# Editing an antibody Fv against a Desulfovibrionales protein

Our target was a thiamine-binding protein domain-containing protein from Desulfovibrionales.

Target sequence: MNVLAELSIFPMDKGDSLAPYVARAVTIIQQSGLAYTFGPMSTVIEGRWDQVMDVVGRCQADLAADCDRILVYLRLDCRRGREDAIGSKVRSVEAELAGT

Starting Fv, numbered sequentially along each chain: VH: QVQLQQSGPRLVRPSQTLSLTCAISGDSITSDWADWSWIRQSPSRGLEWLGRTLYRSRWKNEYAVSVKSRITVNPDTSRNQFTLQLNSVTPEDTALYYCARNGIGFDDTGFDYWGQGTLVTVSS VL: QSALTQPASVSGSPGQSITISCTGTSSDIGLGNFVTWYQQHPDKAPKVLLYYLNKRASGVSSRFSGSKSGNTASLTISGLQAEDQADYHCSSLKLGGGYVFGGGTKLTVL

Predicted structure:
């Protein structure tokens, strides 16, 4: 079963400068080799349930080493037999906008 | 027990392609929790990561910026092996070349299994 | 392309504690807890000692410990033994992906 995950993760105890912490999470996601897209509000990750949940867990564990409070928003879309969910969702909307 | 066995030529002429093979036993090249890397070592540069291949629903390759324009790492699932091709070599590419398994899960992170090494000399 | 800086050599006597430094930037050592330490004996491939900064690999003595301050990671070996004589390498995951290594440190046990 293919999982498309929308992840937002950041510390609550570090004030306004969050970019370095988000960069740590994105680097862990990149290291995993899973398909992903970094966006302004969240990072979208695609893979199997166990792969996605492992990456999310590693992001939380990394921040937990030096952050006292971490907020994790995770939304999952699980679909049997689907691949390239990131690309296909964007292409589907683009096709409707073009009227094709 | 994971073992990595390297093969390939030990002498390559300048401007030619360096080609090495790494055969894997005791694990699958499609392991969900590992990547398969090439690393080289020289007295002047120490250890240098060159690139990796891994399977996560698809094959993915990543290469070090310093060699990106010249390197290809190819998996071969049927033989459970992967190759290094480094084009247009110069004497600066003379090094001891290793293949290595990199654990990228919760508990076994790092280059934990290495091939025996192949000393490649680039010389006329 | 940022290389990590290690001292070329360190020496100590049996029973002493020694520390090997590994200095990088905010984009590698300073980024997170991605530091890995390797031990390499002559004519052998490197062996993982510590990963995630200070977690010991299976079978590694508690005499080996890791820490970091800012952009400098440190490997500490307490109770130095003759078999600890080897080369030691640090590595880190780099911002944006990839791995970087230090130049290596030769430890001599006197």
């Amino acid at each position: 079963m293919n999982v498309l995950a929308e992840l937002s993760i950041f510390p609550m105890d570090k004030g306004d400068s969050l970019a370095p912490y988000v960069a740590r999470a994105v680097t862990i996601i990149q290291q995993s080799g899973l398909a992903y897209t970094f966006g302004p509000m969240s990072t979208v990750i695609e893979g199997r349930w166990d792969q996605v949940m492992d990456v999310v867990g590693r992001c939380q564990a990394d921040l937990a080493a030096d952050c006292d409070r971490i907020l994790v928003y995770l939304r999952l879309d699980c679909r049997r037999g689907r691949e390239d969910a990131i690309g296909s969702k964007v292409r589907s909307v683009e096709a409707e906008l073009a009227g094709t | 027990q994971v073992q990595l066995q390297q093969s390939g030529p030990r002498l390559v002429r300048p401007s030619q392609t360096l080609s090495l093979t790494c055969a894997i036993s005791g694990d699958s090249i499609t392991s969900d929790w590992a990547d398969w890397s090439w690393i080289r070592q020289s007295p002047s540069r120490g250890l240098e990561w060159l690139g990796r291949t891994l399977y996560r629903s698809r094959w993915k390759n990543e290469y070090a910026v310093s060699v990106k324009s010249r390197i290809t790492v190819n998996p071969d699932t049927s033989r459970n092996q992967f190759t290094l091709q480094l084009n247009s070599v110069t004497p600066e590419d003379t090094a001891l070349y290793y293949c290595a398994r990199n654990g990228i899960g919760f508990d076994d992170t790092g280059f934990d299994y290495w091939g025996q090494g192949t000393l490649v000399t680039v010389s006329s | 392309q940022s290389a990590l800086t290690q001292p070329a050599s360190v020496s100590g006597s049996p029973g002493q504690s020694i520390t090997i430094s590994c200095t990088g930037t905010s984009s590698d050592i300073g980024l997170g807890n991605f530091v890995t330490w390797y031990q390499q004996h002559p004519d052998k491939a490197p062996k993982v000692l510590l990963y995630y900064l200070n977690k010991r690999a299976s079978g590694v003595s508690s005499r080996f410990s890791g820490s970091k301050s800012g952009n400098t990671a440190s490997l500490t070996i307490s109770g130095l033994q003759a078999e600890d004589q080897a080369d030691y390498h640090c590595s880190s995951l780099k911002l944006g992906g990839g791995y970087v290594f230090g130049g290596g440190t030769k430890l001599t046990v006197l």

All structures were modelled, and all binding effects were computed from those models rather than measured.

## Step 1: heavy-chain p.Leu54Ser, light-chain p.Gly96Asn

Heavy-chain Leu54, in CDR-H2, grazed target Ser32 and Gly33, while the backbone of light-chain Gly96, in CDR-L3, hydrogen-bonded to target Gln30. With both replaced, predicted binding was much weaker, so the starting design remained our template. No reliable pose emerged to show why.

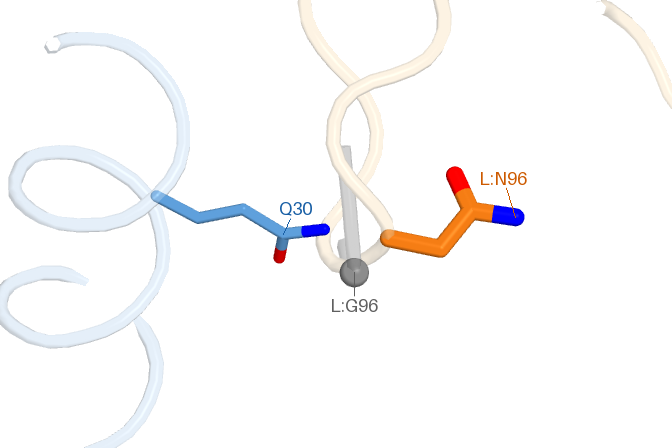
Light-chain p.Gly96Asn is overlaid on the earlier pose near target Gln30, with the old residue gray, the new orange and the target blue. Only one of the repeated predictions is pictured each time, with dashes for its possible hydrogen bonds; a bond that most other predictions lack is treated as absent in the text.

## Step 2: light-chain p.Tyr99His

Tyr99, in CDR-L3, hydrogen-bonded to target Gln31. Computed binding went up with histidine, and this became the template. His99 only brushed Gln31, but heavy-chain Asp108 gained a salt bridge to target Arg58, and light-chain Tyr52 moved its hydrogen bond from that arginine to target Asp62. The benefit may therefore have been indirect.

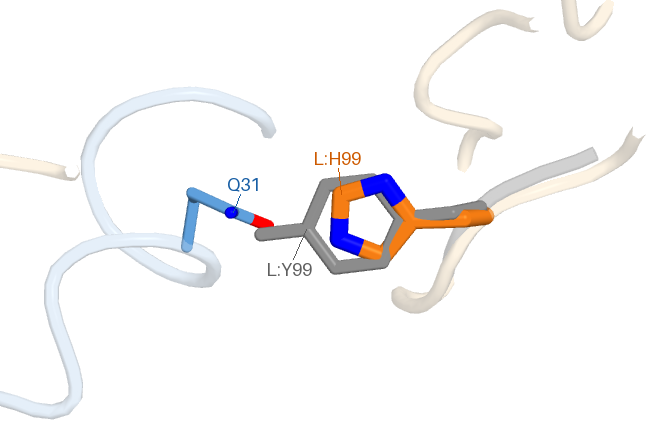
Light-chain p.Tyr99His is shown beside target Gln31.

## Step 3: light-chain p.Phe34Tyr and p.His99Leu

Phe34, in CDR-L1, lay against target Arg24, Thr27, Ile28 and Asp62, and His99 skimmed target Gln31. The pair was predicted to impair binding greatly and was dropped. Tyr34 kept only Ile28 and Asp62, Leu99 made no lasting contact, and the contacts gained in step 2 vanished. Either edit could have been responsible.

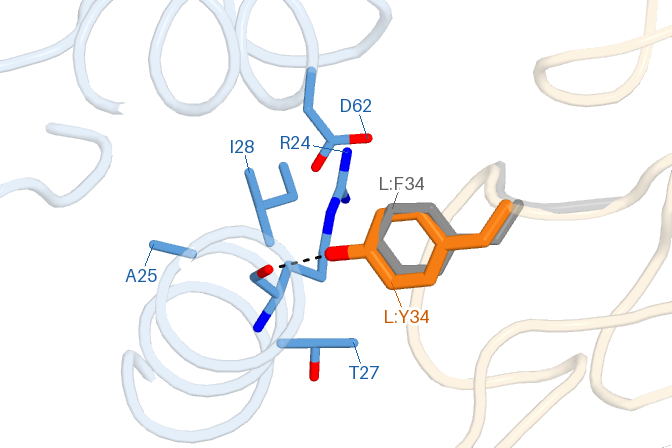
Light-chain p.Phe34Tyr appears with target Arg24, Thr27, Ile28 and Asp62.

## Step 4: heavy-chain p.Leu54Lys, light-chain p.Leu93Ser

Heavy-chain Leu54 lightly touched target Ser32 and Gly33; light-chain Leu93, in CDR-L3, rested on target Thr27 and Gln31. Computed binding went down sharply, and the template stood. The variant had no dependable pose, so lost hydrophobic packing was only a guess at the cause.

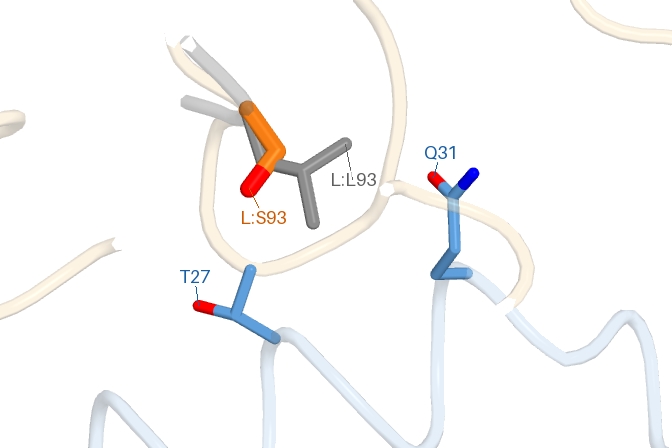
Light-chain p.Leu93Ser is overlaid on the earlier pose by target Thr27 and Gln31.

## Step 5: heavy-chain p.Trp33Asn, light-chain p.Leu31His

Heavy-chain Trp33, in CDR-H1, covered target Asp50 and Asp54, and light-chain Leu31, in CDR-L1, met target Ala23, Arg24 and Thr27. This variant was predicted to bind more weakly and was set aside. Asn33 made no stable contact and His31 retained only Arg24, suggesting that the polar replacements covered these helices less well.

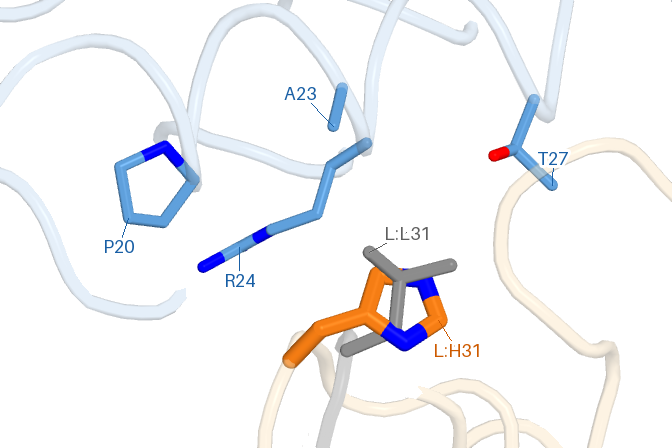
Light-chain p.Leu31His is shown with target Pro20, Ala23, Arg24 and Thr27.

## Step 6: light-chain p.Phe34Glu

Here an acid replaced the ring lying on target Arg24, Thr27, Ile28 and Asp62. Predicted binding was far weaker, leaving the template unchanged. Glu34 formed a salt bridge with target Arg58, but heavy-chain Asp108 lost its own, and the new charge sat near target Asp62. Lost packing and repulsion probably outweighed the new bridge.

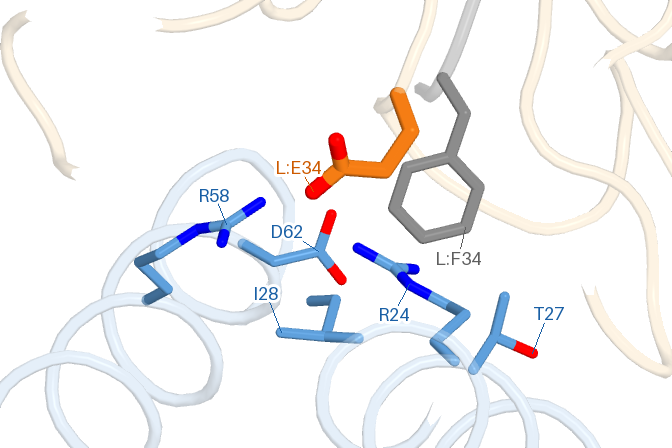
Light-chain p.Phe34Glu appears among target Arg24, Thr27, Ile28, Arg58 and Asp62.

## Step 7: light-chain p.Gly96Ser

Gly96 held target Gln30 through a backbone hydrogen bond. Serine was predicted to impair binding severely and was not kept. That bond disappeared, the pose shifted, and light-chain Tyr52 let go of target Asp62. Perhaps the loop needed glycine's small size or backbone freedom, which would also fit step 1.

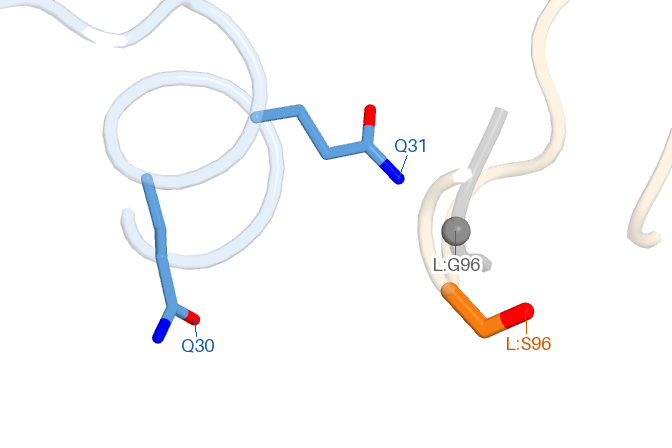
Light-chain p.Gly96Ser is shown near target Gln30 and Gln31.

## Step 8: light-chain p.Phe34Glu and p.His99Tyr

Glutamate again replaced the ring spanning target Arg24, Thr27, Ile28 and Asp62, while His99, grazing target Gln31, reverted to tyrosine. Computed binding went down, so the template stayed. Glu34 paired with target Arg58, and Tyr99 hydrogen-bonded to and leaned on Gln31. The loss was smaller than in step 6, suggesting that the preference at light-chain position 99 depended on its surroundings.

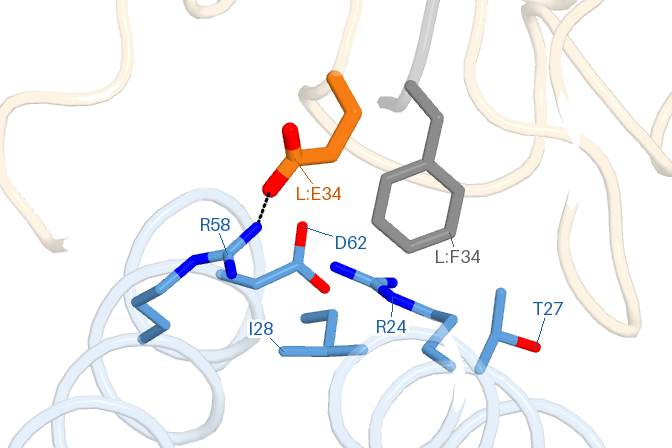
Light-chain p.Phe34Glu is drawn with target Arg24, Thr27, Ile28, Arg58 and Asp62.

## Step 9: heavy-chain p.Ile104Leu, light-chain p.Phe34Asn

Heavy-chain Ile104, in CDR-H3, touched target Ser32, its backbone hydrogen-bonding to target Arg58; light-chain Phe34 covered the patch around target Ile28. The variant was predicted to bind much more weakly and was discarded. Leu104 kept Ser32 but lost the bond, and Asn34 had no lasting contact. Losing the ring plausibly mattered, though the edits were not separated.

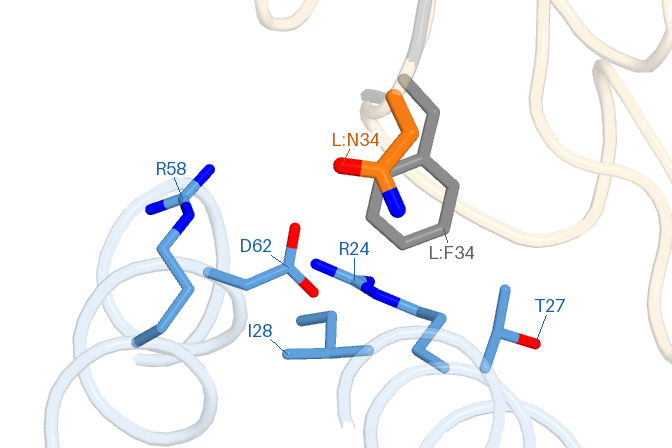
Light-chain p.Phe34Asn appears with target Arg24, Thr27, Ile28, Arg58 and Asp62.

## Step 10: heavy-chain p.Asn102Arg, light-chain p.Gly32Phe

Heavy-chain Asn102, in CDR-H3, scarcely reached target Gln31, and light-chain Gly32, in CDR-L1, just brushed target Arg24. Predicted binding was stronger, and both edits entered the template. Arg102 hydrogen-bonded to Gln31, while Phe32 settled against target Arg24 and Thr27. The larger side chains seemed to fill unused space, although neither could be credited alone.

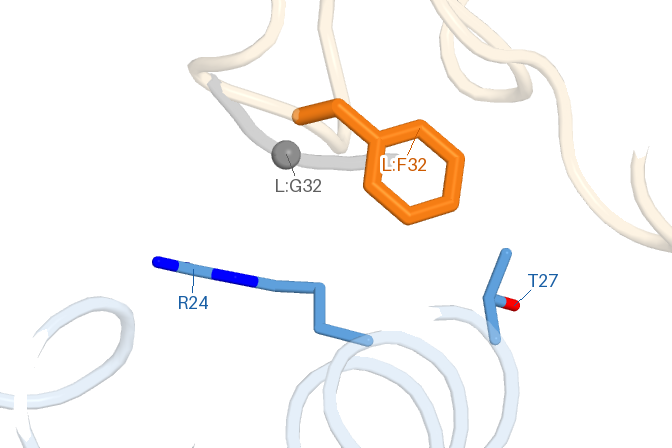
Light-chain p.Gly32Phe is shown beside target Arg24 and Thr27.

## Step 11: heavy-chain p.Asp107Ala and p.Thr109Arg

Neither of these CDR-H3 residues touched the target consistently. The edited Fv was predicted to bind more tightly and became the template. The replacements made no steady contact either. Elsewhere, heavy-chain Arg56 reached target Gln51 and heavy-chain Phe106 reached target Ala61, while heavy-chain Arg102 lost its hydrogen bond. Loop shape or charge may have contributed, but the contacts gave no clear explanation.

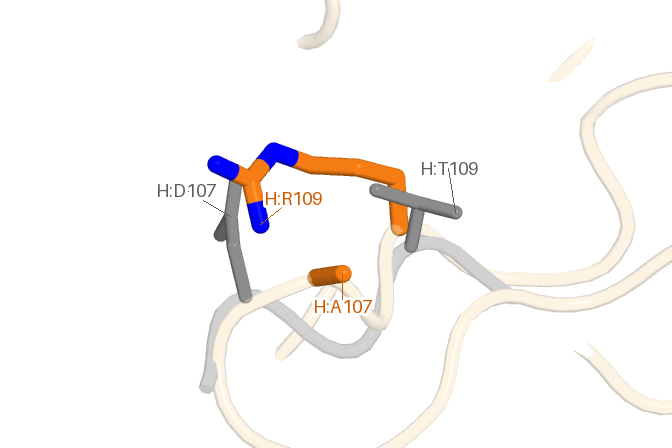
Heavy-chain p.Asp107Ala and p.Thr109Arg appear with no target residue close enough to draw.

## Step 12: heavy-chain p.Lys60Met and p.Gly105Gln

Lys60, in CDR-H2, lay on target Gly33 and hydrogen-bonded to its backbone; Gly105, in CDR-H3, skimmed target Asp54 and Arg58. Together the edits were predicted to impair binding, and neither was kept. Met60 preserved the packing but could not donate that bond. Gln105 only grazed Asp54, and heavy-chain Phe106 left target Gly57, possibly reflecting a disturbed loop.

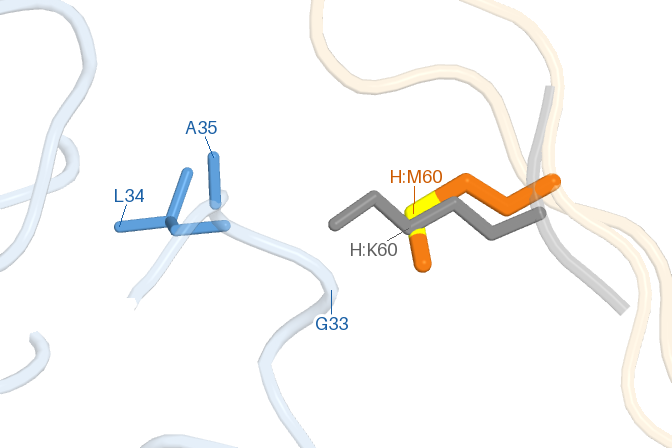
Heavy-chain p.Lys60Met is shown with target Gly33, Leu34 and Ala35.

## Step 13: heavy-chain p.Asp32Tyr

Asp32, in CDR-H1, formed a salt bridge with target Arg48. Predicted binding was essentially unchanged, so the template kept aspartate. Tyr32 rested against target Arg48 and Gln51, and this packing may have offset the lost charge pair.

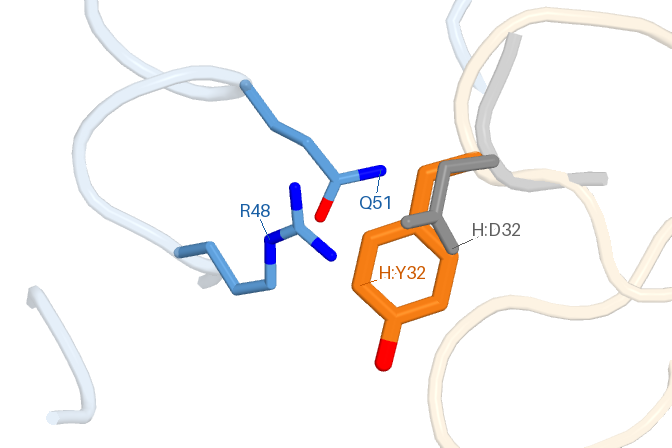
Heavy-chain p.Asp32Tyr appears beside target Arg48 and Gln51.

## Step 14: light-chain p.Lys94Leu

Lys94, in CDR-L3, made only glancing contact with target Thr27. Computed binding stayed about level, and the edit was not adopted. Leucine touched Thr27 just as lightly, suggesting that neither side chain contributed much.

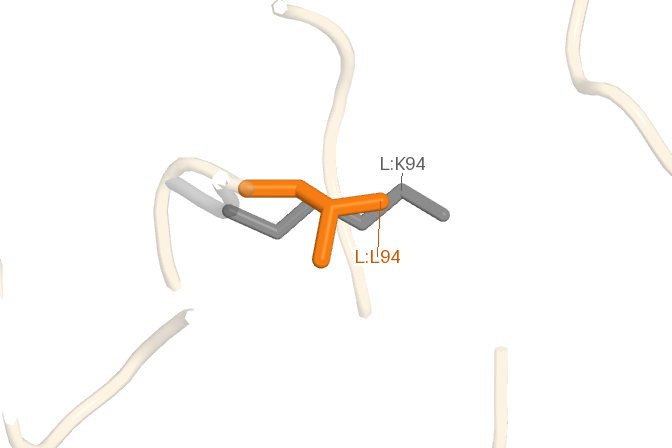
Light-chain p.Lys94Leu is shown with no target residue near enough to draw.

## Step 15: light-chain p.Leu95Tyr and p.Gly98Asp

In the same loop, Leu95 brushed target Ala23 and Thr27, and the Gly98 backbone hydrogen-bonded to target Gln31. The variant was predicted to bind about as tightly, and the template remained. Tyr95 leaned on Ala23, and Asp98 made no stable contact. Light-chain Gly97 and His99 now hydrogen-bonded to Gln31, perhaps compensating.

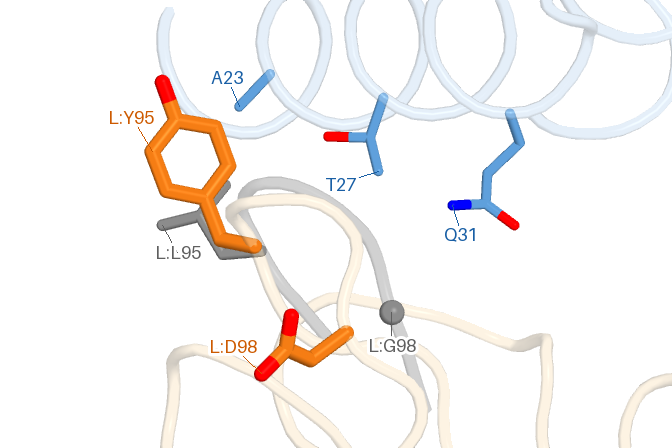
Light-chain p.Leu95Tyr and p.Gly98Asp appear with target Ala23, Thr27 and Gln31.

## Step 16: heavy-chain p.Asp32Glu and p.Arg56Leu

Asp32 paired with target Arg48. Arg56, in CDR-H2, hydrogen-bonded to the backbone of target Ser32 and lay across target Gly33, Leu34 and Gln51. Predicted binding was weaker, so the template held. Glu32 preserved the salt bridge, whereas Leu56 lost the hydrogen bond and the Gln51 contact. That made arginine's removal the likelier cause, though it was not tested alone.

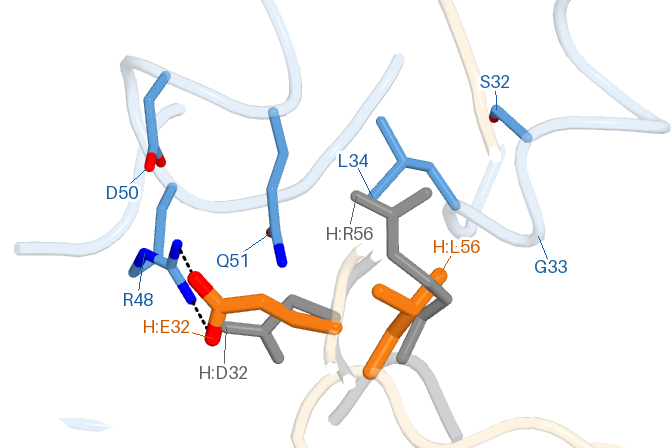
Heavy-chain p.Arg56Leu and p.Asp32Glu are shown with target Ser32, Gly33, Leu34, Arg48 and Gln51.

## Step 17: heavy-chain p.Gly105Glu

Gly105 sat in faint contact with target Asp54 and Arg58. Computed binding went down, and glycine stayed. Glu105 merely grazed Asp54, while heavy-chain Phe106 lost its packing against target Gly57 and Arg58. As with glutamine in step 12, a long side chain may have displaced the neighbouring ring.

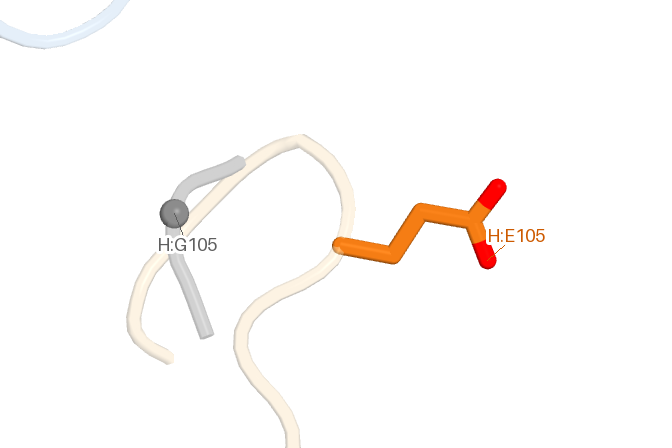
Heavy-chain p.Gly105Glu is shown with the old binder overlaid on the new pose and no target residue close enough to draw.

## The final template

The best design came from step 11, with predicted binding much stronger than at the start. It carried heavy-chain p.Asn102Arg, p.Asp107Ala and p.Thr109Arg, plus light-chain p.Gly32Phe and p.Tyr99His.

Final sequence: VH: QVQLQQSGPRLVRPSQTLSLTCAISGDSITSDWADWSWIRQSPSRGLEWLGRTLYRSRWKNEYAVSVKSRITVNPDTSRNQFTLQLNSVTPEDTALYYCARRGIGFADRGFDYWGQGTLVTVSS VL: QSALTQPASVSGSPGQSITISCTGTSSDIGLFNFVTWYQQHPDKAPKVLLYYLNKRASGVSSRFSGSKSGNTASLTISGLQAEDQADYHCSSLKLGGGHVFGGGTKLTVL

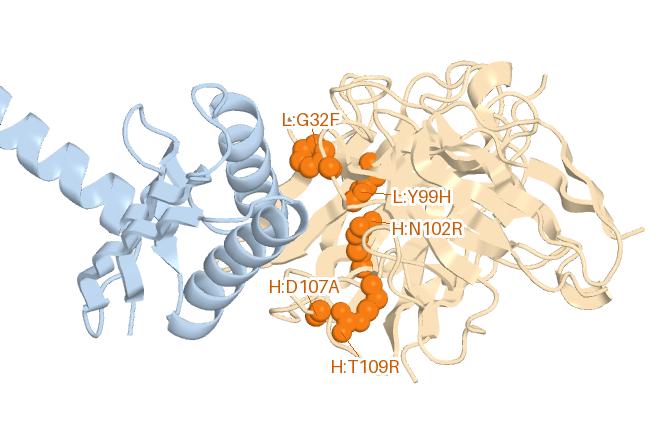
The final complex shows the target in pale blue, the binder in pale orange and the changed side chains as orange spheres.

## What this target wanted

In this confidently modelled interface, the predictions favored hydrophobic side chains against the target's helices. Light-chain Leu31, Phe32, Phe34 and Leu93 covered the surface around target Arg24, Thr27 and Ile28, while heavy-chain Trp33 and Phe106 lay along the stretch from target Asp50 to Ala61.

They also favored long hydrogen-bond donors, heavy-chain Arg52, Arg56 and Lys60, facing the target backbone from Gln30 to Gly33, with light-chain Tyr52 bonding to target Asp62. Glycine was preferred at light-chain 96 and heavy-chain 105, whereas heavy-chain 32 and light-chain 94, 95 and 98 showed some tolerance.

By these predictions, the things to avoid were enlarging those two glycines, trading packing residues for polar ones, and placing an acid at light-chain 34, beside target Asp62.